How do you hold on to a protein surface where greasy side chains lie right beside charged ones? That was the problem posed by this site on a YggU family protein from the Parcubacteria group. Its strands offered isoleucines and a tyrosine among lysines and an arginine, and its loops were largely polar. Every structure and binding effect you will meet here was computed, and none was measured.

The target sequence was: MYIKVEVLAGAKEESVEKTGCDSFVISVREKAEQNSANRRILELIRTEFGGRGVVVKIISGHHSPRKILSVEKPPPRRPAEEARKNPPEKRDLK

The starting minibinder was: GPSEAEVDEFFAGLYRDFPREDRRFFRRLRRVLRRRGRRAARRLVERHGPEDARHYIRLFLDFP

A model of the two together, with the target as the first chain:
Amino acid sequence: MYIKVEVLAGAKEESVEKTGCDSFVISVREKAEQNSANRRILELIRTEFGGRGVVVKIISGHHSPRKILSVEKPPPRRPAEEARKNPPEKRDLK
Amino acid sequence: GPSEAEVDEFFAGLYRDFPREDRRFFRRLRRVLRRRGRRAARRLVERHGPEDARHYIRLFLDFP
Repeated sequence: MYIKVEVLAGAKEESVEKTGCDSFVISVREKAEQNSANRRILELIRTEFGGRGVVVKIISGHHSPRKILSVEKPPPRRPAEEARKNPPEKRDLK
Repeated sequence: GPSEAEVDEFFAGLYRDFPREDRRFFRRLRRVLRRRGRRAARRLVERHGPEDARHYIRLFLDFP
């Protein structure tokens, strides 16, 4: 899926604001021309979409405050993997 | 509005990530965007845009 991100680099405080179903405004402390700003944006978006297994890439706007990212969530894991995150008692309740 | 560099990178993404069959449309989209602006480009996307690329293109055209 694709999302739109507008970046405020060099901000005093870090923030993530969802402005629509596929739109975000992100403030980062890192300066705009540094790789660290892009890396931090990808980390923040990955966290926003569920963390591990989420793949986030900059598709457009690598050097621009106007970015389009692709976000790919991993497919749902089989019940065995779900059971590790949710102990077996969840199964017994069903 | 988007800079020339932003437009170039956007179309590079279209060519990289979307089927080769759509490239005729992407060339037309770029021409319309350059000659007639974002509103005309948006209308073109809504009327004739490939379904799989439509959302990505709308996101780009909706930037201030």

The binder met the site mainly with its first and fourth helices and its tail. A script chose the replacements, always making them on the running best, which at first was the starting design.

The first design combined p.Glu9Gln and p.Phe63Tyr. The binder's Glu9, in helix 1, had hydrogen-bonded to the target's Gly61 and His62, while Phe63, in the tail, had rested against the target's Lys4, Arg66, Lys67 and Ile68. In the prediction, this variant looked like a worse binder than the running best. It had no reliable pose, and the lost charge could not be separated from the added hydroxyl.

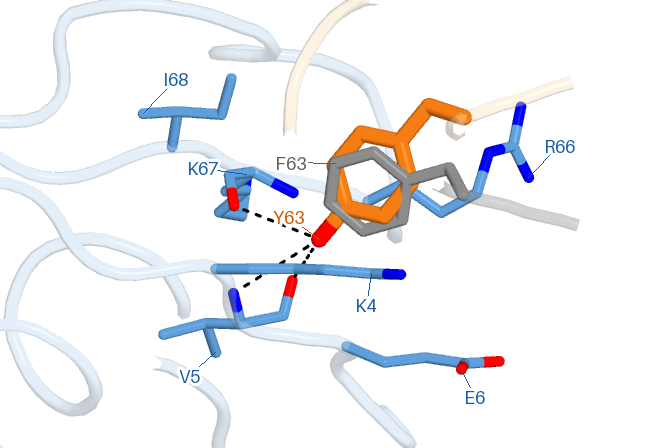
The p.Phe63Tyr replacement near target Lys4, Arg66, Lys67 and Ile68, with the old side chain gray, the new one orange and target residues blue. The close-ups each come from a single predicted structure, whose polar contacts are dashed; a bond that most other predictions lack is treated as absent in the text.

Next came p.Leu59Ser, in helix 4, where the leucine had lain across the target's Tyr2, Ile3, Lys4 and Ile68. My read of the prediction was a probable loss in affinity. The pose was uncertain, but a small, polar serine presumably left that strand surface uncovered.

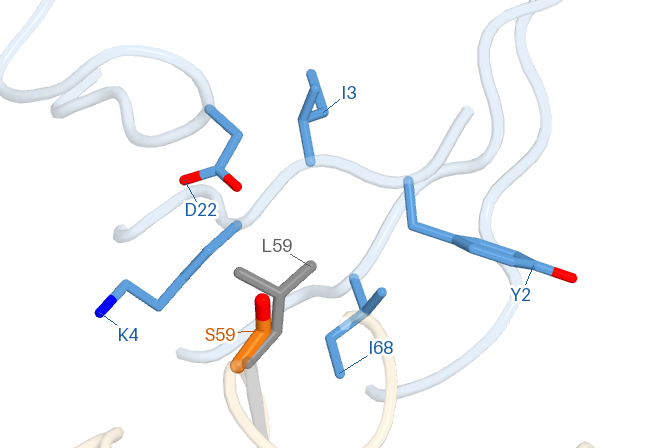
The p.Leu59Ser variant laid onto the earlier pose, near target Tyr2, Ile3, Lys4 and Ile68.

Another design paired p.Glu9Thr with p.His55Lys. Glu9 had bonded to the target's Gly61–His62 loop, and His55, in helix 4, to the target's Asp22 and the backbone of Tyr2. Versus the running best, the variant was predicted to be the weaker binder. No trustworthy pose emerged, and either replacement could have been responsible.

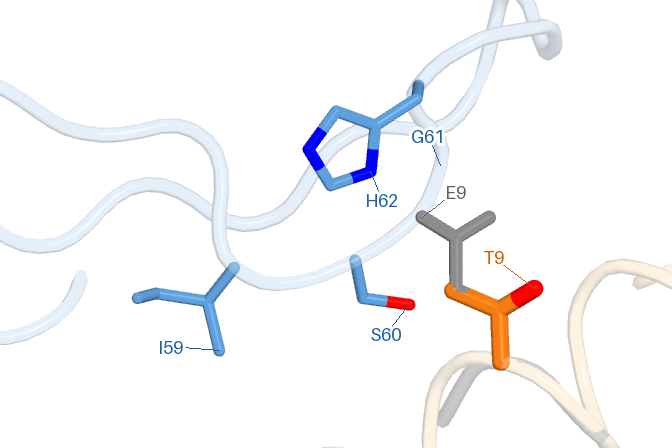
The p.Glu9Thr replacement laid onto the earlier pose, beside target Ile59, Ser60, Gly61 and His62.

With p.Phe18Leu we moved to the loop after helix 1, where the phenylalanine had leaned on the target's Tyr2. The replacement left the modelled hold on the target looser. The binder's placement was unclear, though leucine may have been a poor substitute for one ring meeting another.

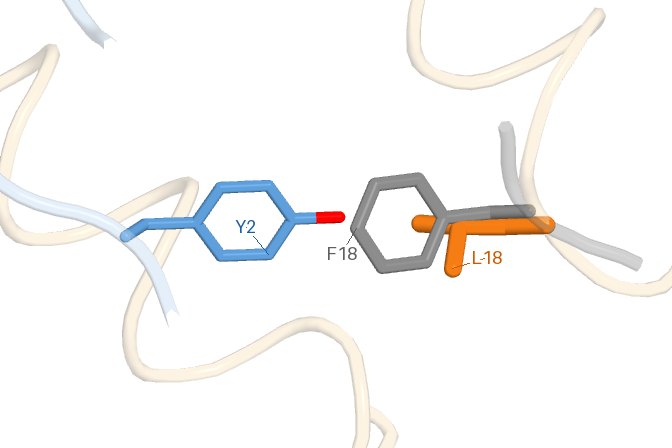
The p.Phe18Leu replacement beside target Tyr2.

Then p.His55Gln, on its own, changed the histidine that had bridged the target's Tyr2 and Asp22. Against the running best, predicted binding came out roughly a tie. Glutamine can also donate and accept hydrogen bonds, which might explain it, but there was no dependable pose to check. The histidine stayed.

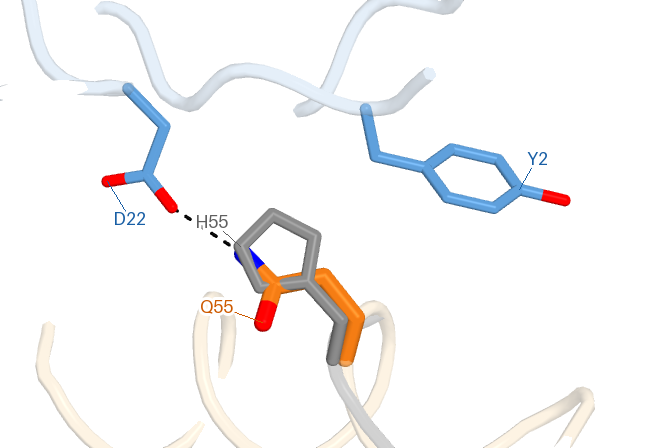
The p.His55Gln replacement near target Tyr2 and Asp22.

One residue along, p.Tyr56His altered a ring that had covered the target's Tyr2, Ile59 and Ile68. This variant was computed to bind more loosely. Its pose was unresolved, but I suspected that imidazole was too polar for so greasy a patch.

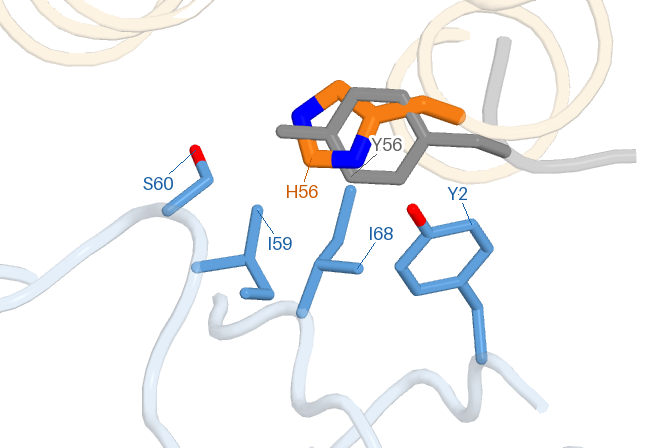
The p.Tyr56His replacement among target Tyr2, Ile59, Ser60 and Ile68.

In the tail, p.Phe63Leu removed the ring lying against the target's Lys4, Arg66, Lys67 and Ile68. The variant looked like a worse binder in the model. Again the pose was doubtful. A flat aromatic face plausibly suited the long stems of lysine and arginine better than a smaller, branched group did.

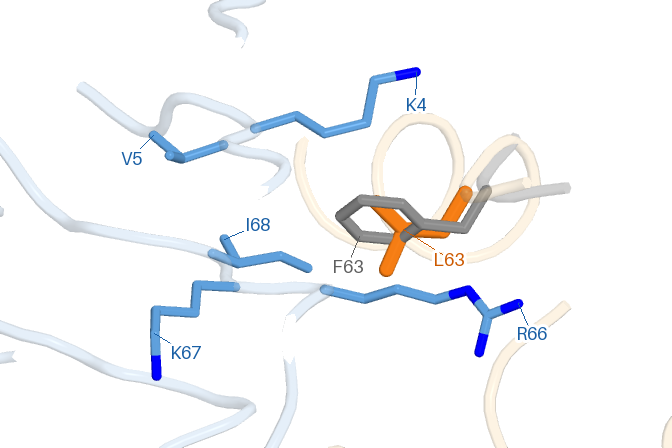
The p.Phe63Leu variant laid onto the earlier pose, near target Lys4, Arg66, Lys67 and Ile68.

The next design joined p.Pro2Phe and p.Asp62Ser. Pro2, in the binder's opening loop, had made no lasting contact, and Asp62, in helix 4, had only grazed the target's Lys4. Here I read the prediction as a probable gain in affinity, and this became the running best. Phe2 settled against the target's Arg66, Ser62 hydrogen-bonded to Lys4, and the backbone of the binder's Gly1 also bonded to Arg66. Both ends of the chain seemed better anchored, although this design could not divide the credit.

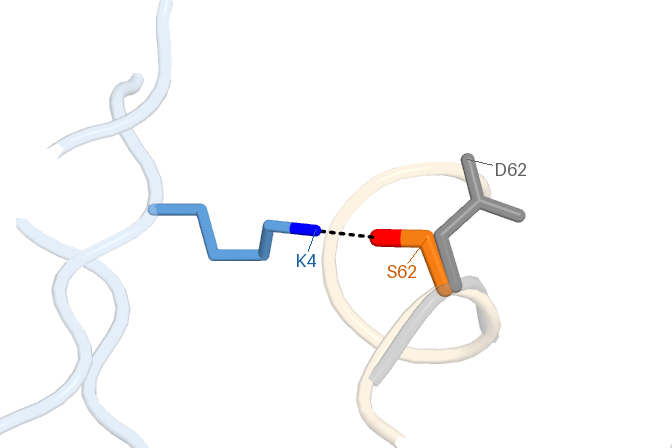
The p.Asp62Ser replacement beside target Lys4.

On that background came p.Phe18Trp with p.Leu59Lys. Both old residues had touched the target's Tyr2, and Leu59 had also reached Ile3, Lys4 and Ile68. The variant was predicted to be by far the weaker binder, and it found no convincing pose. Burying a positive charge beside the target's Lys4 could be costly, but so could the bulk of tryptophan.

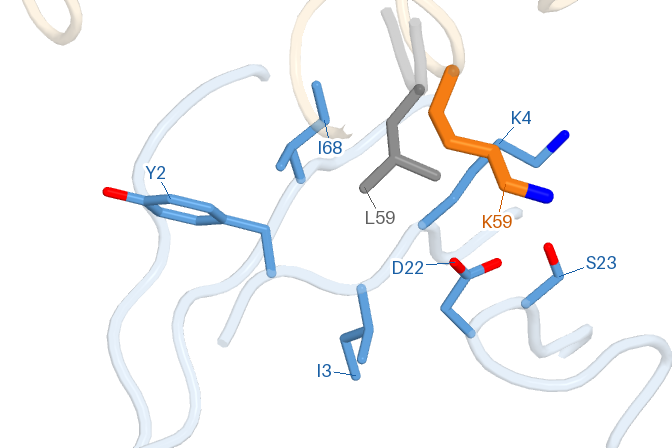
The p.Leu59Lys replacement laid onto the earlier pose, near target Tyr2, Lys4, Asp22 and Ile68.

With p.Tyr56Phe, the binder's ring over the target's Tyr2, Ile59 and Ile68 lost its hydroxyl. That left the computed hold about as it was. Phenylalanine touched the same residues, suggesting that the hydroxyl had contributed little, and the running best was unchanged.

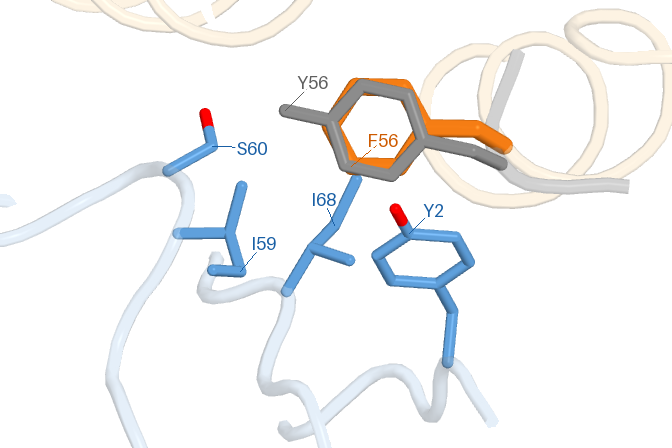
The p.Tyr56Phe replacement among target Tyr2, Ile59, Ser60 and Ile68.

Then p.Tyr56Met put a flexible chain in place of that same tyrosine. On predicted binding, the advantage went to the variant, which became the running best. Methionine kept the target's Tyr2, Ile59 and Ile68 as partners. Meanwhile the binder's Phe10 came against the target's Ser60, and its Leu59 and Phe60 drew away from Ile68. Taken with histidine and phenylalanine, this suggested a patch that liked nonpolar material, with a pliable chain perhaps letting the helices seat better.

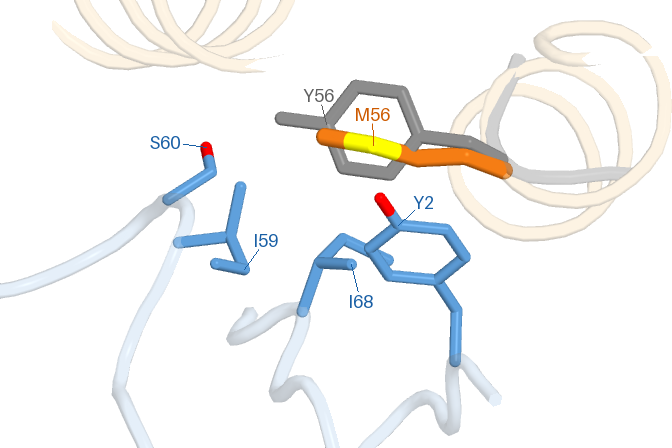
The p.Tyr56Met replacement among target Tyr2, Ile59, Ser60 and Ile68.

Back in the opening loop, p.Phe2Ala cut away the ring resting on the target's Arg66. This variant was expected to bind more loosely. Alanine made no steady contact, and it was not enough that the binder's Phe60 regained Ile68 or that its Arg38 moved away from the like-charged Arg66. So the ring itself appeared useful, possibly through a cation–π attraction.

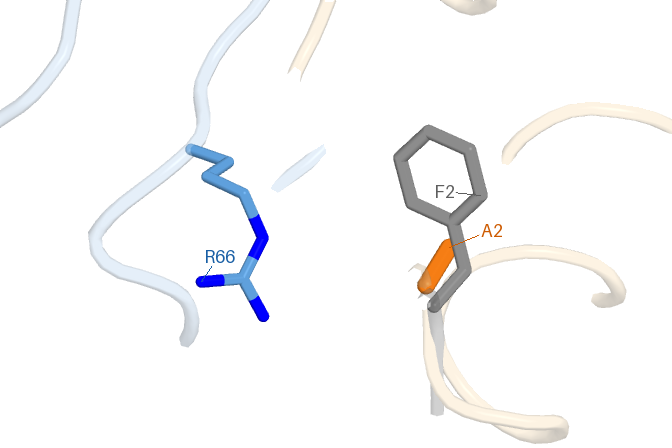
The p.Phe2Ala replacement beside target Arg66.

Next were p.Gly1Phe and p.Glu9Lys together. Gly1 had bonded through its backbone to the target's Arg66, and Glu9 had nestled against Ser60, Gly61 and His62. In the prediction, the variant looked like a far worse binder. Phe1 merely brushed Arg66, Lys9 lost touch with the target, and the binder's Glu6 and Phe18 no longer packed against Ser64 and Tyr2. Lysine cannot accept hydrogen bonds as a carboxylate does, which offered a likely reason, though neither replacement was tested alone.

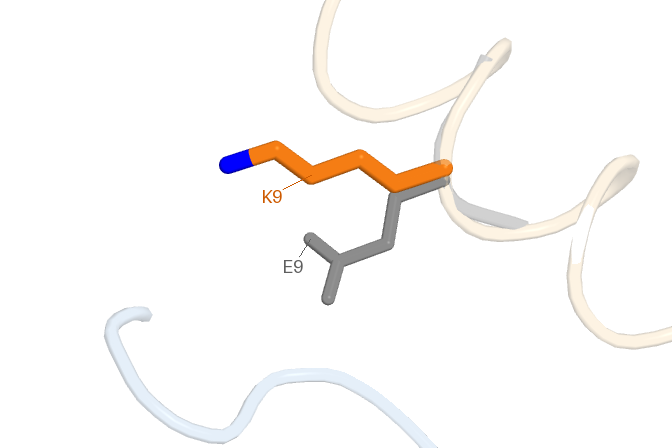
The p.Glu9Lys replacement, with the old binder laid onto the new pose and no target residue close enough to draw.

Another design shortened neighbors on helix 1, with p.Glu6Asp and p.Glu9Ser. The binder's Glu6 had hydrogen-bonded to the target's Ser64 and formed a salt bridge with Arg66, while Glu9 had held the Gly61–His62 loop. My read of the model was a probable loss in affinity. Both new residues only skimmed the target, and those bonds were gone. Aspartate kept the charge, so reach may have mattered, but the two effects were entangled.

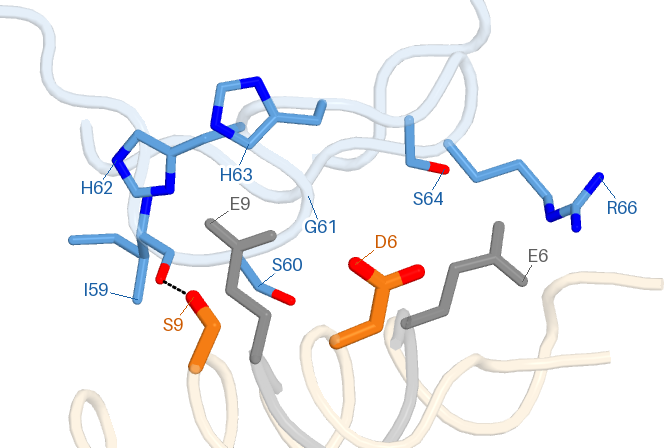
The p.Glu6Asp and p.Glu9Ser replacements facing target Ser60, Gly61, His62, Ser64 and Arg66.

Then p.His55Thr changed the binder's link to the target's Asp22 and Tyr2 backbone. Versus the running best, this was predicted to be the weaker binder. Threonine made no persistent contact, although the binder's Phe10 and Phe60 picked up Ile68. Since the longer glutamine had been tolerated earlier, threonine was probably too short to span the gap.

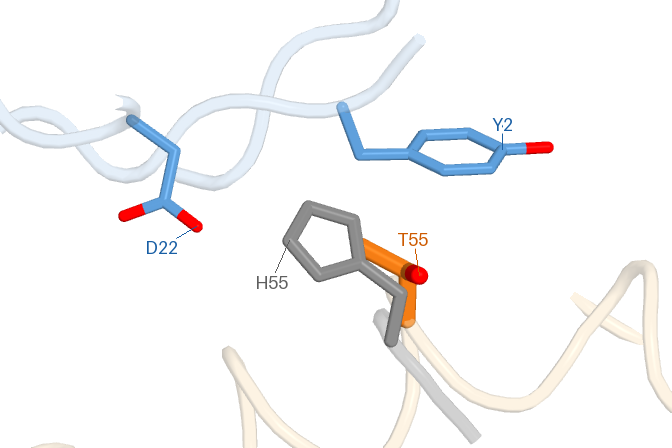
The p.His55Thr replacement near target Tyr2 and Asp22.

In helix 1, p.Asp17Glu added a methylene to a residue that had only just reached the target's Tyr2 and Ile59. It left the modelled hold far tighter, and this design became the running best. Glu17 hydrogen-bonded to Tyr2 and packed against both Tyr2 and Ile59. The charge was unchanged, so the extra length apparently delivered the carboxylate to its partner while laying more carbon on the surface.

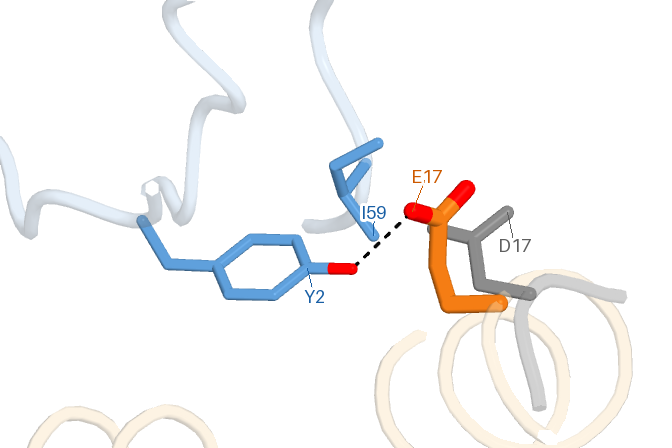
The p.Asp17Glu replacement beside target Tyr2 and Ile59.

With p.Leu59Tyr, a ring replaced the binder's leucine over the target's Tyr2, Ile3 and Lys4. On predicted binding, the advantage went heavily to the running best. Tyrosine kept those contacts and even added a hydrogen bond to the target's Asp22. Elsewhere, however, Glu17 stopped packing on Tyr2, Phe10 lost its backbone bond to Ser60, and Glu9 traded a bond to His62 for bonds to His63. The larger residue may have levered the binder out of position, serine having probably been too small.

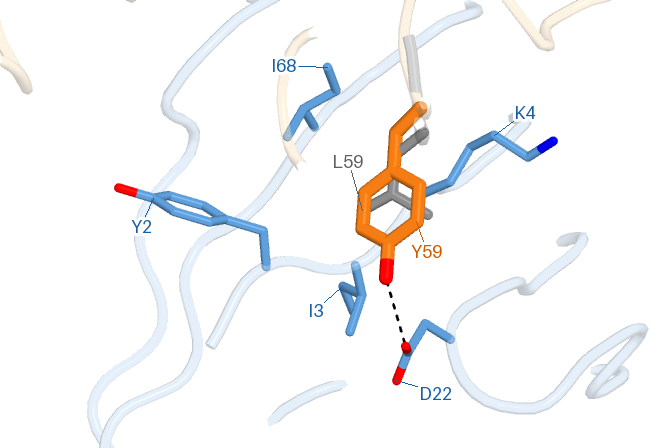
The p.Leu59Tyr replacement near target Tyr2, Ile3, Lys4 and Asp22.

The best design overall therefore carried p.Pro2Phe, p.Asp17Glu, p.Tyr56Met and p.Asp62Ser. It was predicted to bind far better than the start, with a confidently modelled interface.

Its sequence was: GFSEAEVDEFFAGLYREFPREDRRFFRRLRRVLRRRGRRAARRLVERHGPEDARHMIRLFLSFP

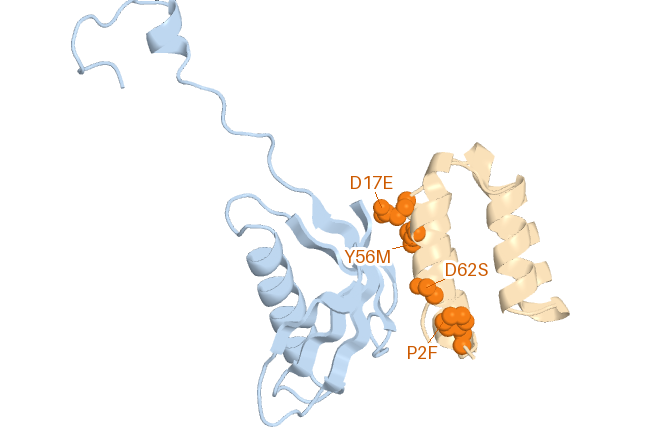
The final complex, with the target pale blue, the binder pale orange and the side chains that differ from the start as orange spheres.

So what did this target want? Over its Tyr2, Ile3, Ile59 and Ile68, the predictions favored well-fitted nonpolar side chains on the binder: methionine at 56, leucine at 59 and phenylalanine at 18. Against the target's Arg66 and nearby basic residues, they favored phenylalanines at binder positions 2 and 63.

Around that core, they favored polar groups with enough reach, most clearly Glu17 for the target's Tyr2, along with histidine or perhaps glutamine at 55 near Asp22. The binder's Glu6 and Glu9 held the target's loop and Arg66, and Ser62 bonded to Lys4, although none of these was ever changed alone. Arg16 bonded to the backbone of the target's Ile59 and went untested.

The predictions argued against shortening those polar arms, trimming the phenylalanines, putting histidine at 56, or making position 59 small and polar or bulky, even when the bulk brought a new hydrogen bond.